# Designing a nanobody against an HxlR-type helix-turn-helix protein

The target is an HTH hxlR-type domain-containing protein from Pseudomonadota.

Target sequence: MKRKSLEHFNCSWAQAAEAVGDKWSIMIIRDAFYGVKTFSAFVKSIGIAKNILTQRLEHLQKHEIIEKRPVGLGSSRFEYCLTEKGFALFPAIIALGQWGDKWIFGEGKEPLIVVDMESKQPLEQVSVKASDGRKLSLRDITFVAGEGASENTQKTADEISKFW

Starting nanobody, numbered sequentially and not by an antibody scheme: QVQLQESGGGLVQAGGSLRLSCAASGSIDGINYYGWYRQAPGKQRELVAVIYSRRTEYADSVKGRFTISRDNAKNTVYLQMDSLRPEDTAVYYCNAVGPGPDDDQYWGQGTQVTVSS

This is the structural model for those sequences.
């Protein structure tokens, strides 16, 4: 069965999942952070079938995560570059990798360690912080409807706030 | 499978203006690079202007006179050509680059622009 689109959802997580929430999109975005730029390089680095890569690159360009840029004015050579919108995913991609390191591979068995270029030390774990800098856990947050909320979203926020 | 259809060419006096249109159809989701090229008799096809994402770039010979723009709702790319000169006489081609392999390019049939003295 064809997967139902999430494009109609009044939900930021649903919209993000629609845009980048598949394994191939995540891998393409990660490799773009590592400097992979060409179709053939993505095929080699990910091991993805060419027809699937074509579909995913079209999808990522439709959602303005990646764009195809000429290497110079009038060049017949092109590369795939993250947009500002795509680059903004950097903290989320790092956090996902840190989760994989800890829970899938285990301490001391990480395949690659992302380090600070200057200090050569592993990155601090990505964390959720309040506006005043306090680290927050799941028990420290709640939900409120924003100005973009539909009627159903407003009802959902009201129900969550009653039991929080 | 992308189709590009140019329109708006014709005969114009030097100093005049024309606006070219390129309507894109087919499997165009994810295409974010469009260009205008031109080929005068006996010359190689040359770049005129490109638009990709939020950027535009122009050949030096047309800077300040030509403007490329895009209407995403209509899937149409425009080339506004002002202060036309006889040397702008050429067949103008619309170009698009697909999301796939490096050579995945599409071309229109071309539209003739003739600028008389």
């Amino acid at each position: 069965m064809k997967r139902k689109s999430l494009e109609h959802f009044n939900c930021s997580w649903a919209q993000a999942a629609e845009a980048v929430g598949d394994k191939w999109s995540i891998m393409i975005i990660r490799d773009a952070f590592y400097g992979v730029k060409t179709f053939s390089a993505f095929v080699k680095s990910i091991g993805i079938a060419k027809n699937i890569l074509t579909q995913r690159l079209e999808h990522l360009q439709k959602h303005e995560i990646i764009e195809k840029r000429p290497v110079g004015l009038g060049s017949s050579r092109f590369e795939y570059c993250l947009t500002e919108k795509g680059f903004a995913l950097f903290p989320a991609i790092i956090a996902l990798g840190q989760w994989g390191d800890k829970w899938i591979f285990g301490e001391g068995k990480e395949p690659l360690i992302v380090v600070d270029m200057e200090s050569k030390q592993p990155l601090e774990q990505v964390s959720v912080k309040a506006s005043d800098g306090r680290k927050l856990s799941l028990r420290d947050i709640t939900f409120v409807a924003g100005e973009g909320a539909s009627e159903n979203t407003q009802k959902t926020a009201d129900e969550i706030s009653k039991f929080w | 499978q992308v189709q590009l259809q140019e329109s708006g060419g014709g005969l114009v006096q030097a100093g005049g203006s024309l606006r070219l249109s390129c309507a894109a159809s087919g499997s165009i989701d994810g295409i974010n690079y469009y260009g205008w090229y031109r080929q005068a008799p006996g010359k190689q096809r040359e770049l005129v202007a490109v638009i990709y994402s939020r950027r535009t770039e122009y050949a030096d010979s047309v800077k300040g006179r030509f403007t490329i723009s895009r209407d995403n709702a209509k899937n149409t790319v425009y080339l506004q050509m002002d202060s036309l000169r006889p040397e702008d006489t050429a067949v103008y081609y619309c170009n698009a680059v697909g999301p796939g392999p490096d050579d995945d390019q599409y071309w229109g049939q071309g539209t003739q622009v003739t600028v008389s003295s």

All structures and binding outcomes here are computed predictions, not measurements.

## The CDR3 and CDR2 loops

The first variant carries G100R. The binder's Gly100, in CDR3, hydrogen-bonds through its backbone to the target's Lys68 and Tyr80. Here is the prediction for G100R: binding is down. The variant has no reliable modelled pose, so its contacts cannot be read. Glycine lets a loop bend tightly and lie close to a surface, and a long arginine side chain may leave no room for that approach. The parent sequence keeps Gly100.

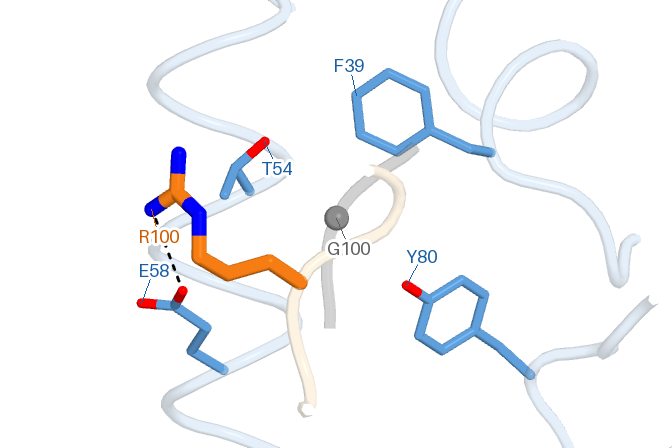
G100R is shown with the target's Phe39, Thr54, Glu58 and Tyr80, with the old side chain in gray, the new one in orange and target residues in blue. These views use one predicted model apiece and draw its polar contacts as dashes; a bond that most other predictions lack is treated as absent in the text.

R54H changes a CDR2 arginine that only grazes the target's Glu64. With this change, predicted binding stays put. His54 makes no lasting contact with the target, and the arginine probably contributes too little in this pose to be missed. The change is not kept.

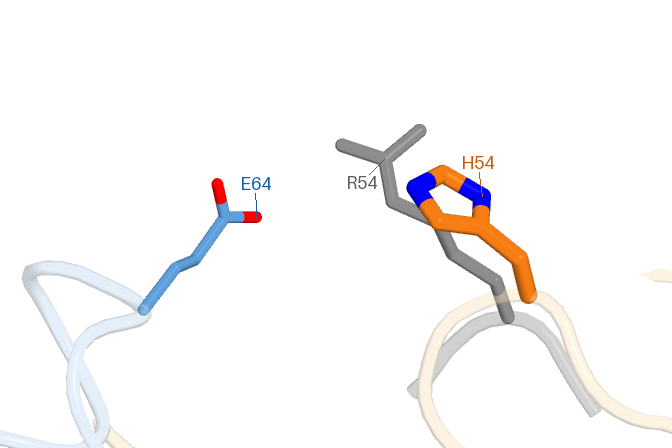
R54H is shown beside the target's Glu64.

P99Y replaces a CDR3 proline that rests against the target's helical residues Leu57 and Glu58 and hydrogen-bonds through its backbone to Tyr80. With P99Y, the binder is expected to bind about as tightly as before. Tyr99 retains Glu58 and the backbone bond but gives up Leu57. Nearby, the binder's Asp102 gains packing against the target's Arg77 and a hydrogen bond to the backbone of Phe78. These differences may offset one another, and a backbone bond need not depend on the side chain. Pro99 stays.

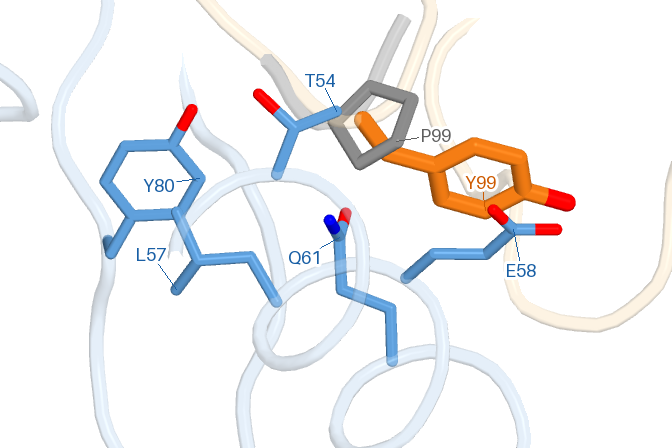
P99Y is shown with the target's Thr54, Leu57, Glu58, Gln61 and Tyr80.

Y52F removes the hydroxyl from a CDR2 tyrosine that lies against Arg69 and Pro70 on a target strand. The change is a predicted loss for binding, and the variant does not settle into a trustworthy pose. Phenylalanine keeps the ring, so the packing contacts alone do not explain this. The hydroxyl may have a polar role at the interface or within the loop. The parent sequence retains Tyr52.

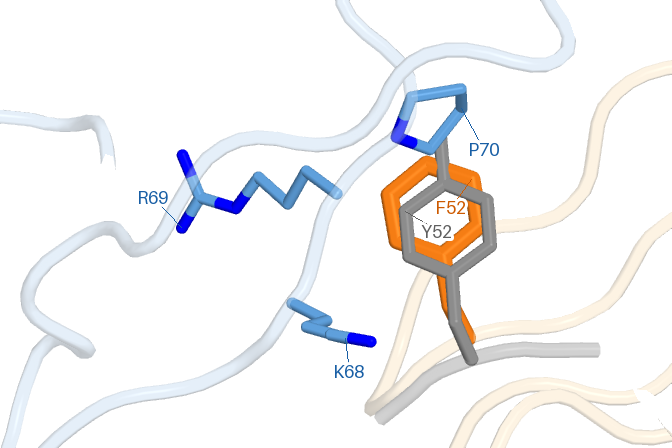
Y52F is shown with the target's Lys68, Arg69 and Pro70.

## CDR1 and CDR3, where helices meet strands

N32F puts an aromatic ring in CDR1, where the binder's Asn32 touches the target's Glu67. Relative to the parent sequence, the N32F variant is predicted to bind better. Phe32 lies against a target helix instead, contacting Glu58, Gln61 and Lys62. Elsewhere, the binder's Asp102 packs against the target's Arg77 and bonds to the Phe78 backbone, while the binder's Gln105 bonds to the backbone of the target's Ser76.

Glutamate, glutamine and lysine have polar tips but hydrocarbon stems, and a nonpolar side chain may cover those stems better than asparagine does. The added CDR3 contacts may also help. N32F enters the parent sequence.

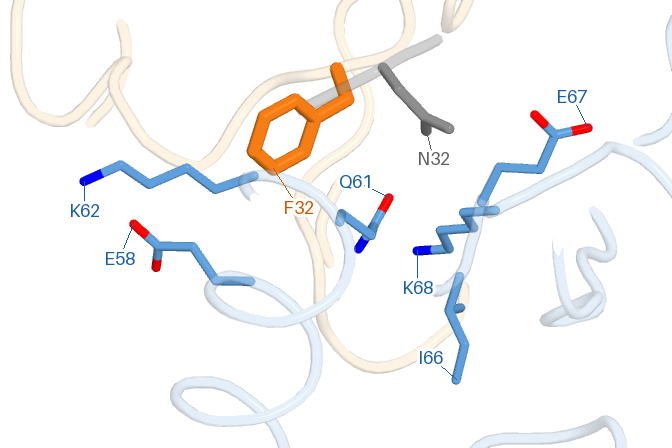
N32F is shown with the target's Glu58, Gln61, Lys62, Ile66, Glu67 and Lys68.

V97P alters a CDR3 valine that packs against Lys68 and Phe78, on neighbouring target strands. Carrying V97P, the modelled complex appears far less stable than that of the parent sequence. No dependable pose emerges. Valine's branched side chain suits a lysine stem and an aromatic ring. Proline has a different shape, lacks a backbone NH and restricts the chain just before the residues that hydrogen-bond to the target, any of which could be the cause. Val97 stays.

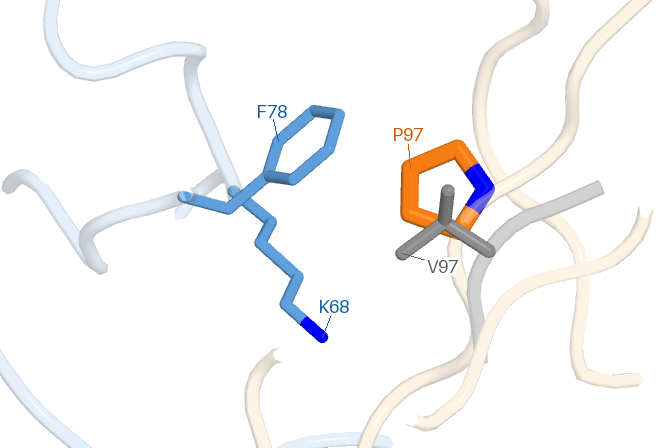
V97P is shown with the target's Lys68 and Phe78.

P101Q replaces the CDR3 proline that sits against the target's Phe39. The computed call for P101Q is that binding is sharply down. The variant's placement on the target is too uncertain to interpret. Proline rings pack well on aromatic rings and also stiffen loops, and a flexible, polar glutamine probably does neither job as well. The change is dropped.

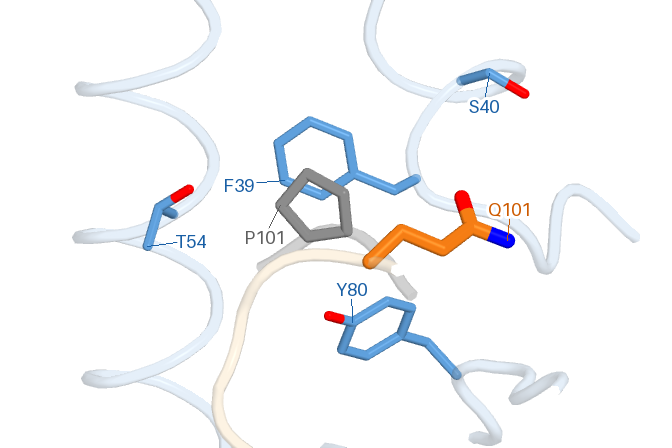
P101Q is shown with the target's Phe39, Ser40, Thr54 and Tyr80.

F32V shrinks the CDR1 phenylalanine that contacts the target's Glu58, Gln61 and Lys62. Predicted binding goes up with this change. Val32 packs against the target's Lys68 in place of the helix residues. Both phenylalanine and valine improve on asparagine, which suggests that nonpolar character matters here and a large ring is unnecessary. The compact valine may fit more easily beside the lysine stem, though the contacts do not settle why it is preferred. The parent sequence now carries Val32.

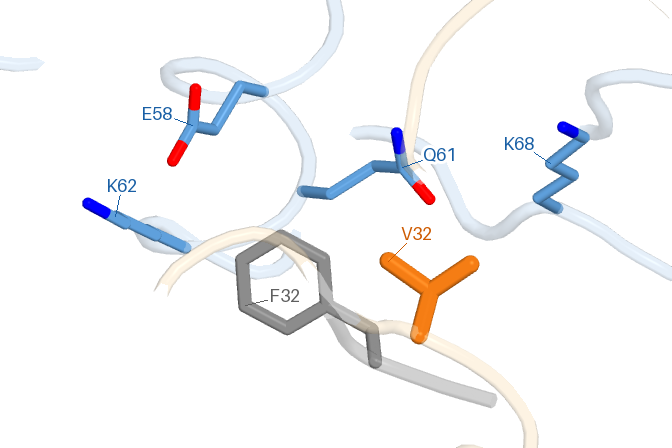
F32V is shown with the target's Glu58, Gln61, Lys62 and Lys68.

P101I offers a hydrophobic replacement for the binder's Pro101, which still rests on the target's Phe39. With P101I, the binder is expected to bind much less tightly. The prediction yields no convincing pose. Since polar glutamine and nonpolar isoleucine both fare badly, hydrophobicity alone seems insufficient, and proline's ring shape or backbone constraint is the likelier requirement. Pro101 remains.

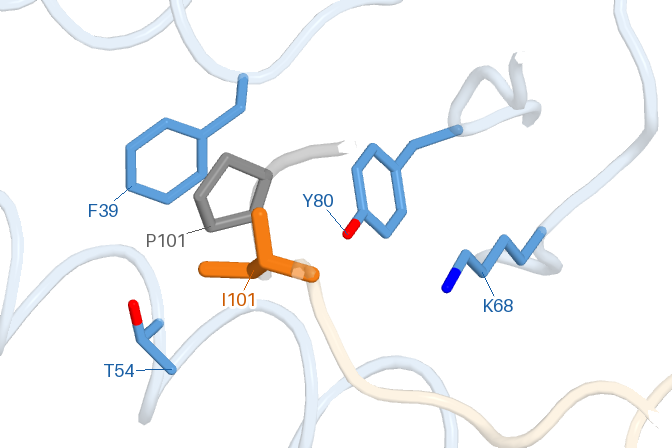
P101I is shown with the target's Phe39, Thr54, Lys68 and Tyr80.

V97G removes the binder side chain that contacts the target's Lys68 and Phe78. It is a large predicted loss for binding, again without a well-defined pose. Glycine offers no side chain for packing and makes the loop more flexible. Together with the proline variant, this suggests that the position needs both valine's shape and the extended backbone that valine favors. The parent sequence is unchanged.

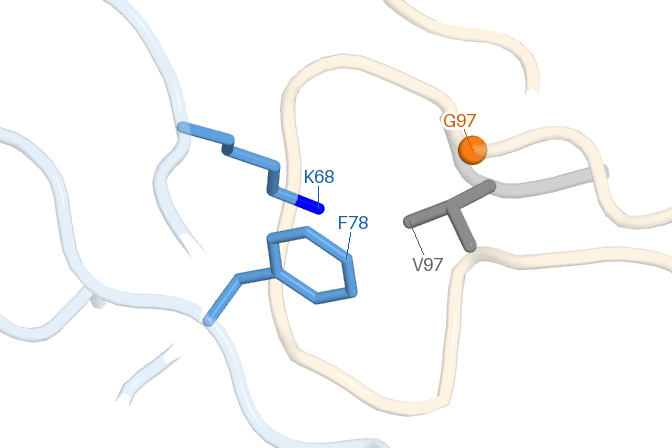
V97G is shown with the target's Lys68 and Phe78.

## CDR2 along the Glu67 strand

R55W replaces a CDR2 arginine that, in the current parent sequence, forms a salt bridge with the target's Glu67 while lying near the like-charged Arg69. Relative to that parent, the R55W variant is predicted to bind worse. Trp55 packs against Arg69, but the salt bridge is gone. The binder's Pro101 gains a backbone bond to the target's Lys68, and Asp102 gains packing on the target's Phe78, while Gln105 loses its bond to the target's Ser76. The charge pair seems to be worth more than the new packing and the relief of repulsion. Arg55 stays.

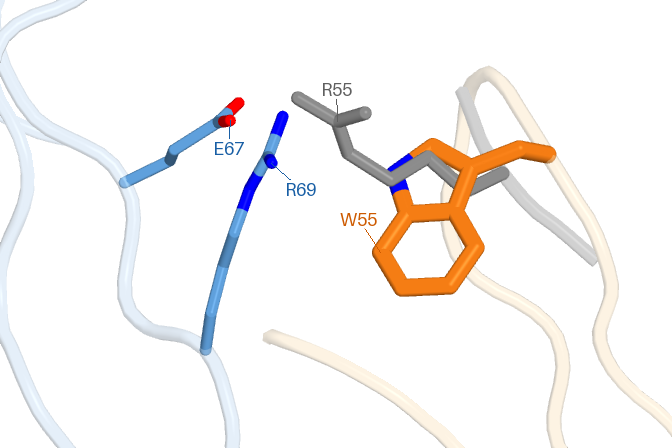
R55W is shown with the target's Glu67 and Arg69.

Y58F takes the hydroxyl off a CDR2 tyrosine that only brushes Leu73, in a target loop. Carrying Y58F, the predicted complex appears about as stable as that of the parent sequence. Phe58 makes the same marginal contact. This hydroxyl probably has little to do at the edge of the interface, in contrast to that of the binder's Tyr52. The change is not carried forward.

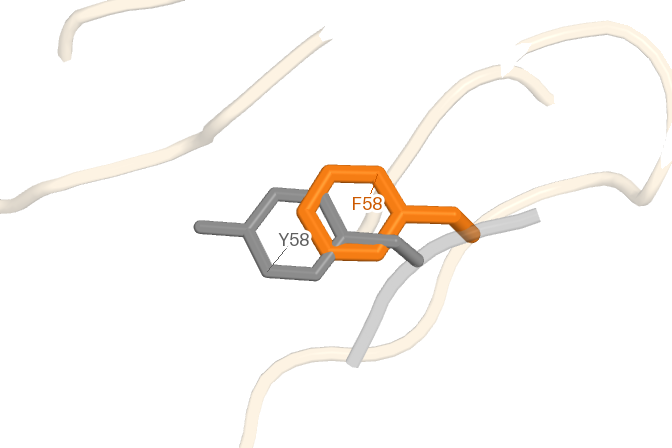
Y58F is shown with no target residue close enough to be drawn.

S53T adds a methyl group to a CDR2 serine that touches the target's Glu67. The prediction for S53T is that binding is up. Thr53 itself has no persistent target contact, but other contacts rearrange. The binder's Tyr52 moves from the target's Arg69 to Glu67. In the framework, Tyr37 gains packing on the target's Gly74 and Ser75, while Leu47 leaves the target's Leu73 and Gly74. The benefit is probably indirect, with the branched threonine adjusting CDR2 and the way the nanobody sits. Thr53 joins Val32 in the parent sequence.

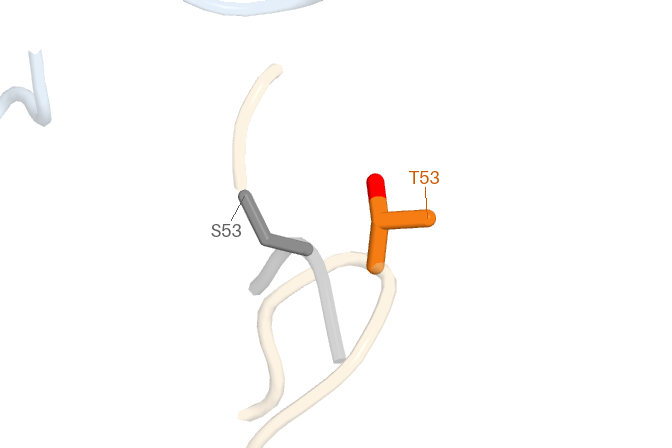
S53T is shown with the old binder laid onto the new pose and no target residue close enough to be drawn.

## CDR3 against Phe78 and Phe39

V97P is now made in the parent sequence containing Val32 and Thr53, where Val97 still packs against the target's Lys68 and Phe78. Predicted binding goes down steeply. Pro97 keeps Phe78 but loses Lys68, and the pose shifts.

The binder's Tyr33 gains contact with the target's Lys68 and Arg69, and Tyr37 bonds to the backbone of the target's Val71. However, Val32 loses a contact it had acquired with the target's Gln61, Tyr37 leaves Ser75, and Tyr52 loses a hydrogen bond it now makes to the Lys68 backbone. Valine at position 97 seems to help seat the whole interface, and it is retained.

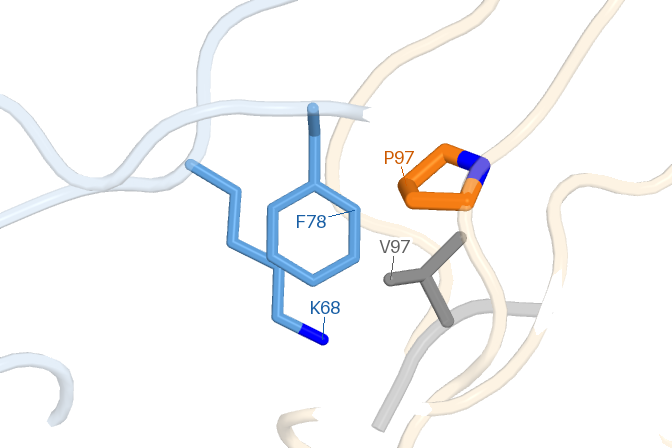
V97P is shown with the target's Lys68 and Phe78.

P101Q is also made in this parent sequence, where Pro101 packs against the target's Phe39 and hydrogen-bonds through its backbone to Lys68. With P101Q, the binder is expected to bind far less tightly. Gln101 keeps both interactions, although the binder's Tyr37 loses the target's Gly74, and Gln105 loses a hydrogen bond to the target's Ser75. The local contacts do not explain so large a drop, which again fits a role for proline in holding the loop's shape. Pro101 is kept.

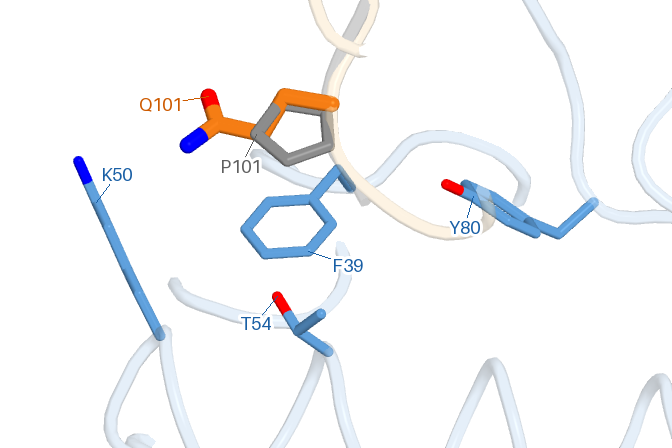
P101Q is shown with the target's Phe39, Lys50, Thr54 and Tyr80.

## What this target wants from a binder

The best design carries N32V and S53T. It is predicted to bind far better than the starting nanobody, and confidence in its modelled interface is moderate.

Final sequence: QVQLQESGGGLVQAGGSLRLSCAASGSIDGIVYYGWYRQAPGKQRELVAVIYTRRTEYADSVKGRFTISRDNAKNTVYLQMDSLRPEDTAVYYCNAVGPGPDDDQYWGQGTQVTVSS

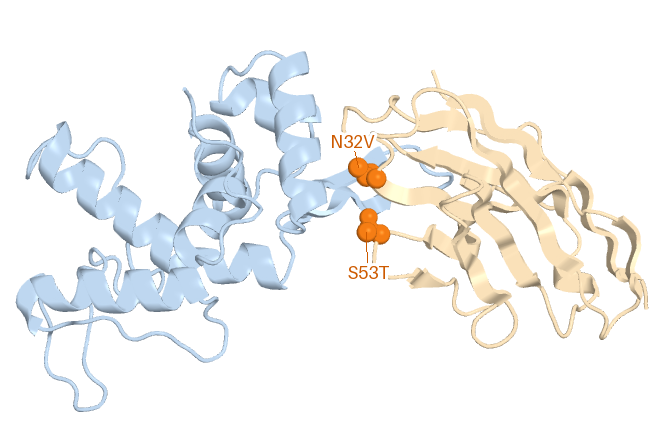
The final complex is shown with the target in pale blue, the binder in pale orange and the side chains changed by N32V and S53T as orange spheres.

The predictions favor a CDR3 that lays its backbone against the target's Lys68 and Tyr80, hydrogen-bonding through binder residues 98 to 101. They favor valine at 97 against the target's Lys68 and Phe78, glycine at 100, and proline at 101 against Phe39. Position 99 also accepts tyrosine. The binder's Asp102 and Gln105 extend the interface toward the target's Ser75, Arg77 and Phe78, though neither was varied.

In CDR1, the predictions favor a compact nonpolar residue at 32, beside the target's Gln61 and Lys68. In CDR2, they favor tyrosine with its hydroxyl at 52, threonine at 53, and arginine at 55 to pair with the target's Glu67. Positions 54 and 58 tolerated the changes tried, but Arg54 forms a salt bridge with the target's Glu64 in the final model and may now be less free to vary.

The predictions argue most strongly against proline or glycine at 97 and against exchanging Pro101 for either glutamine or isoleucine. They also disfavor arginine at 100, phenylalanine at 52, and trading the charge at 55 for a tryptophan ring.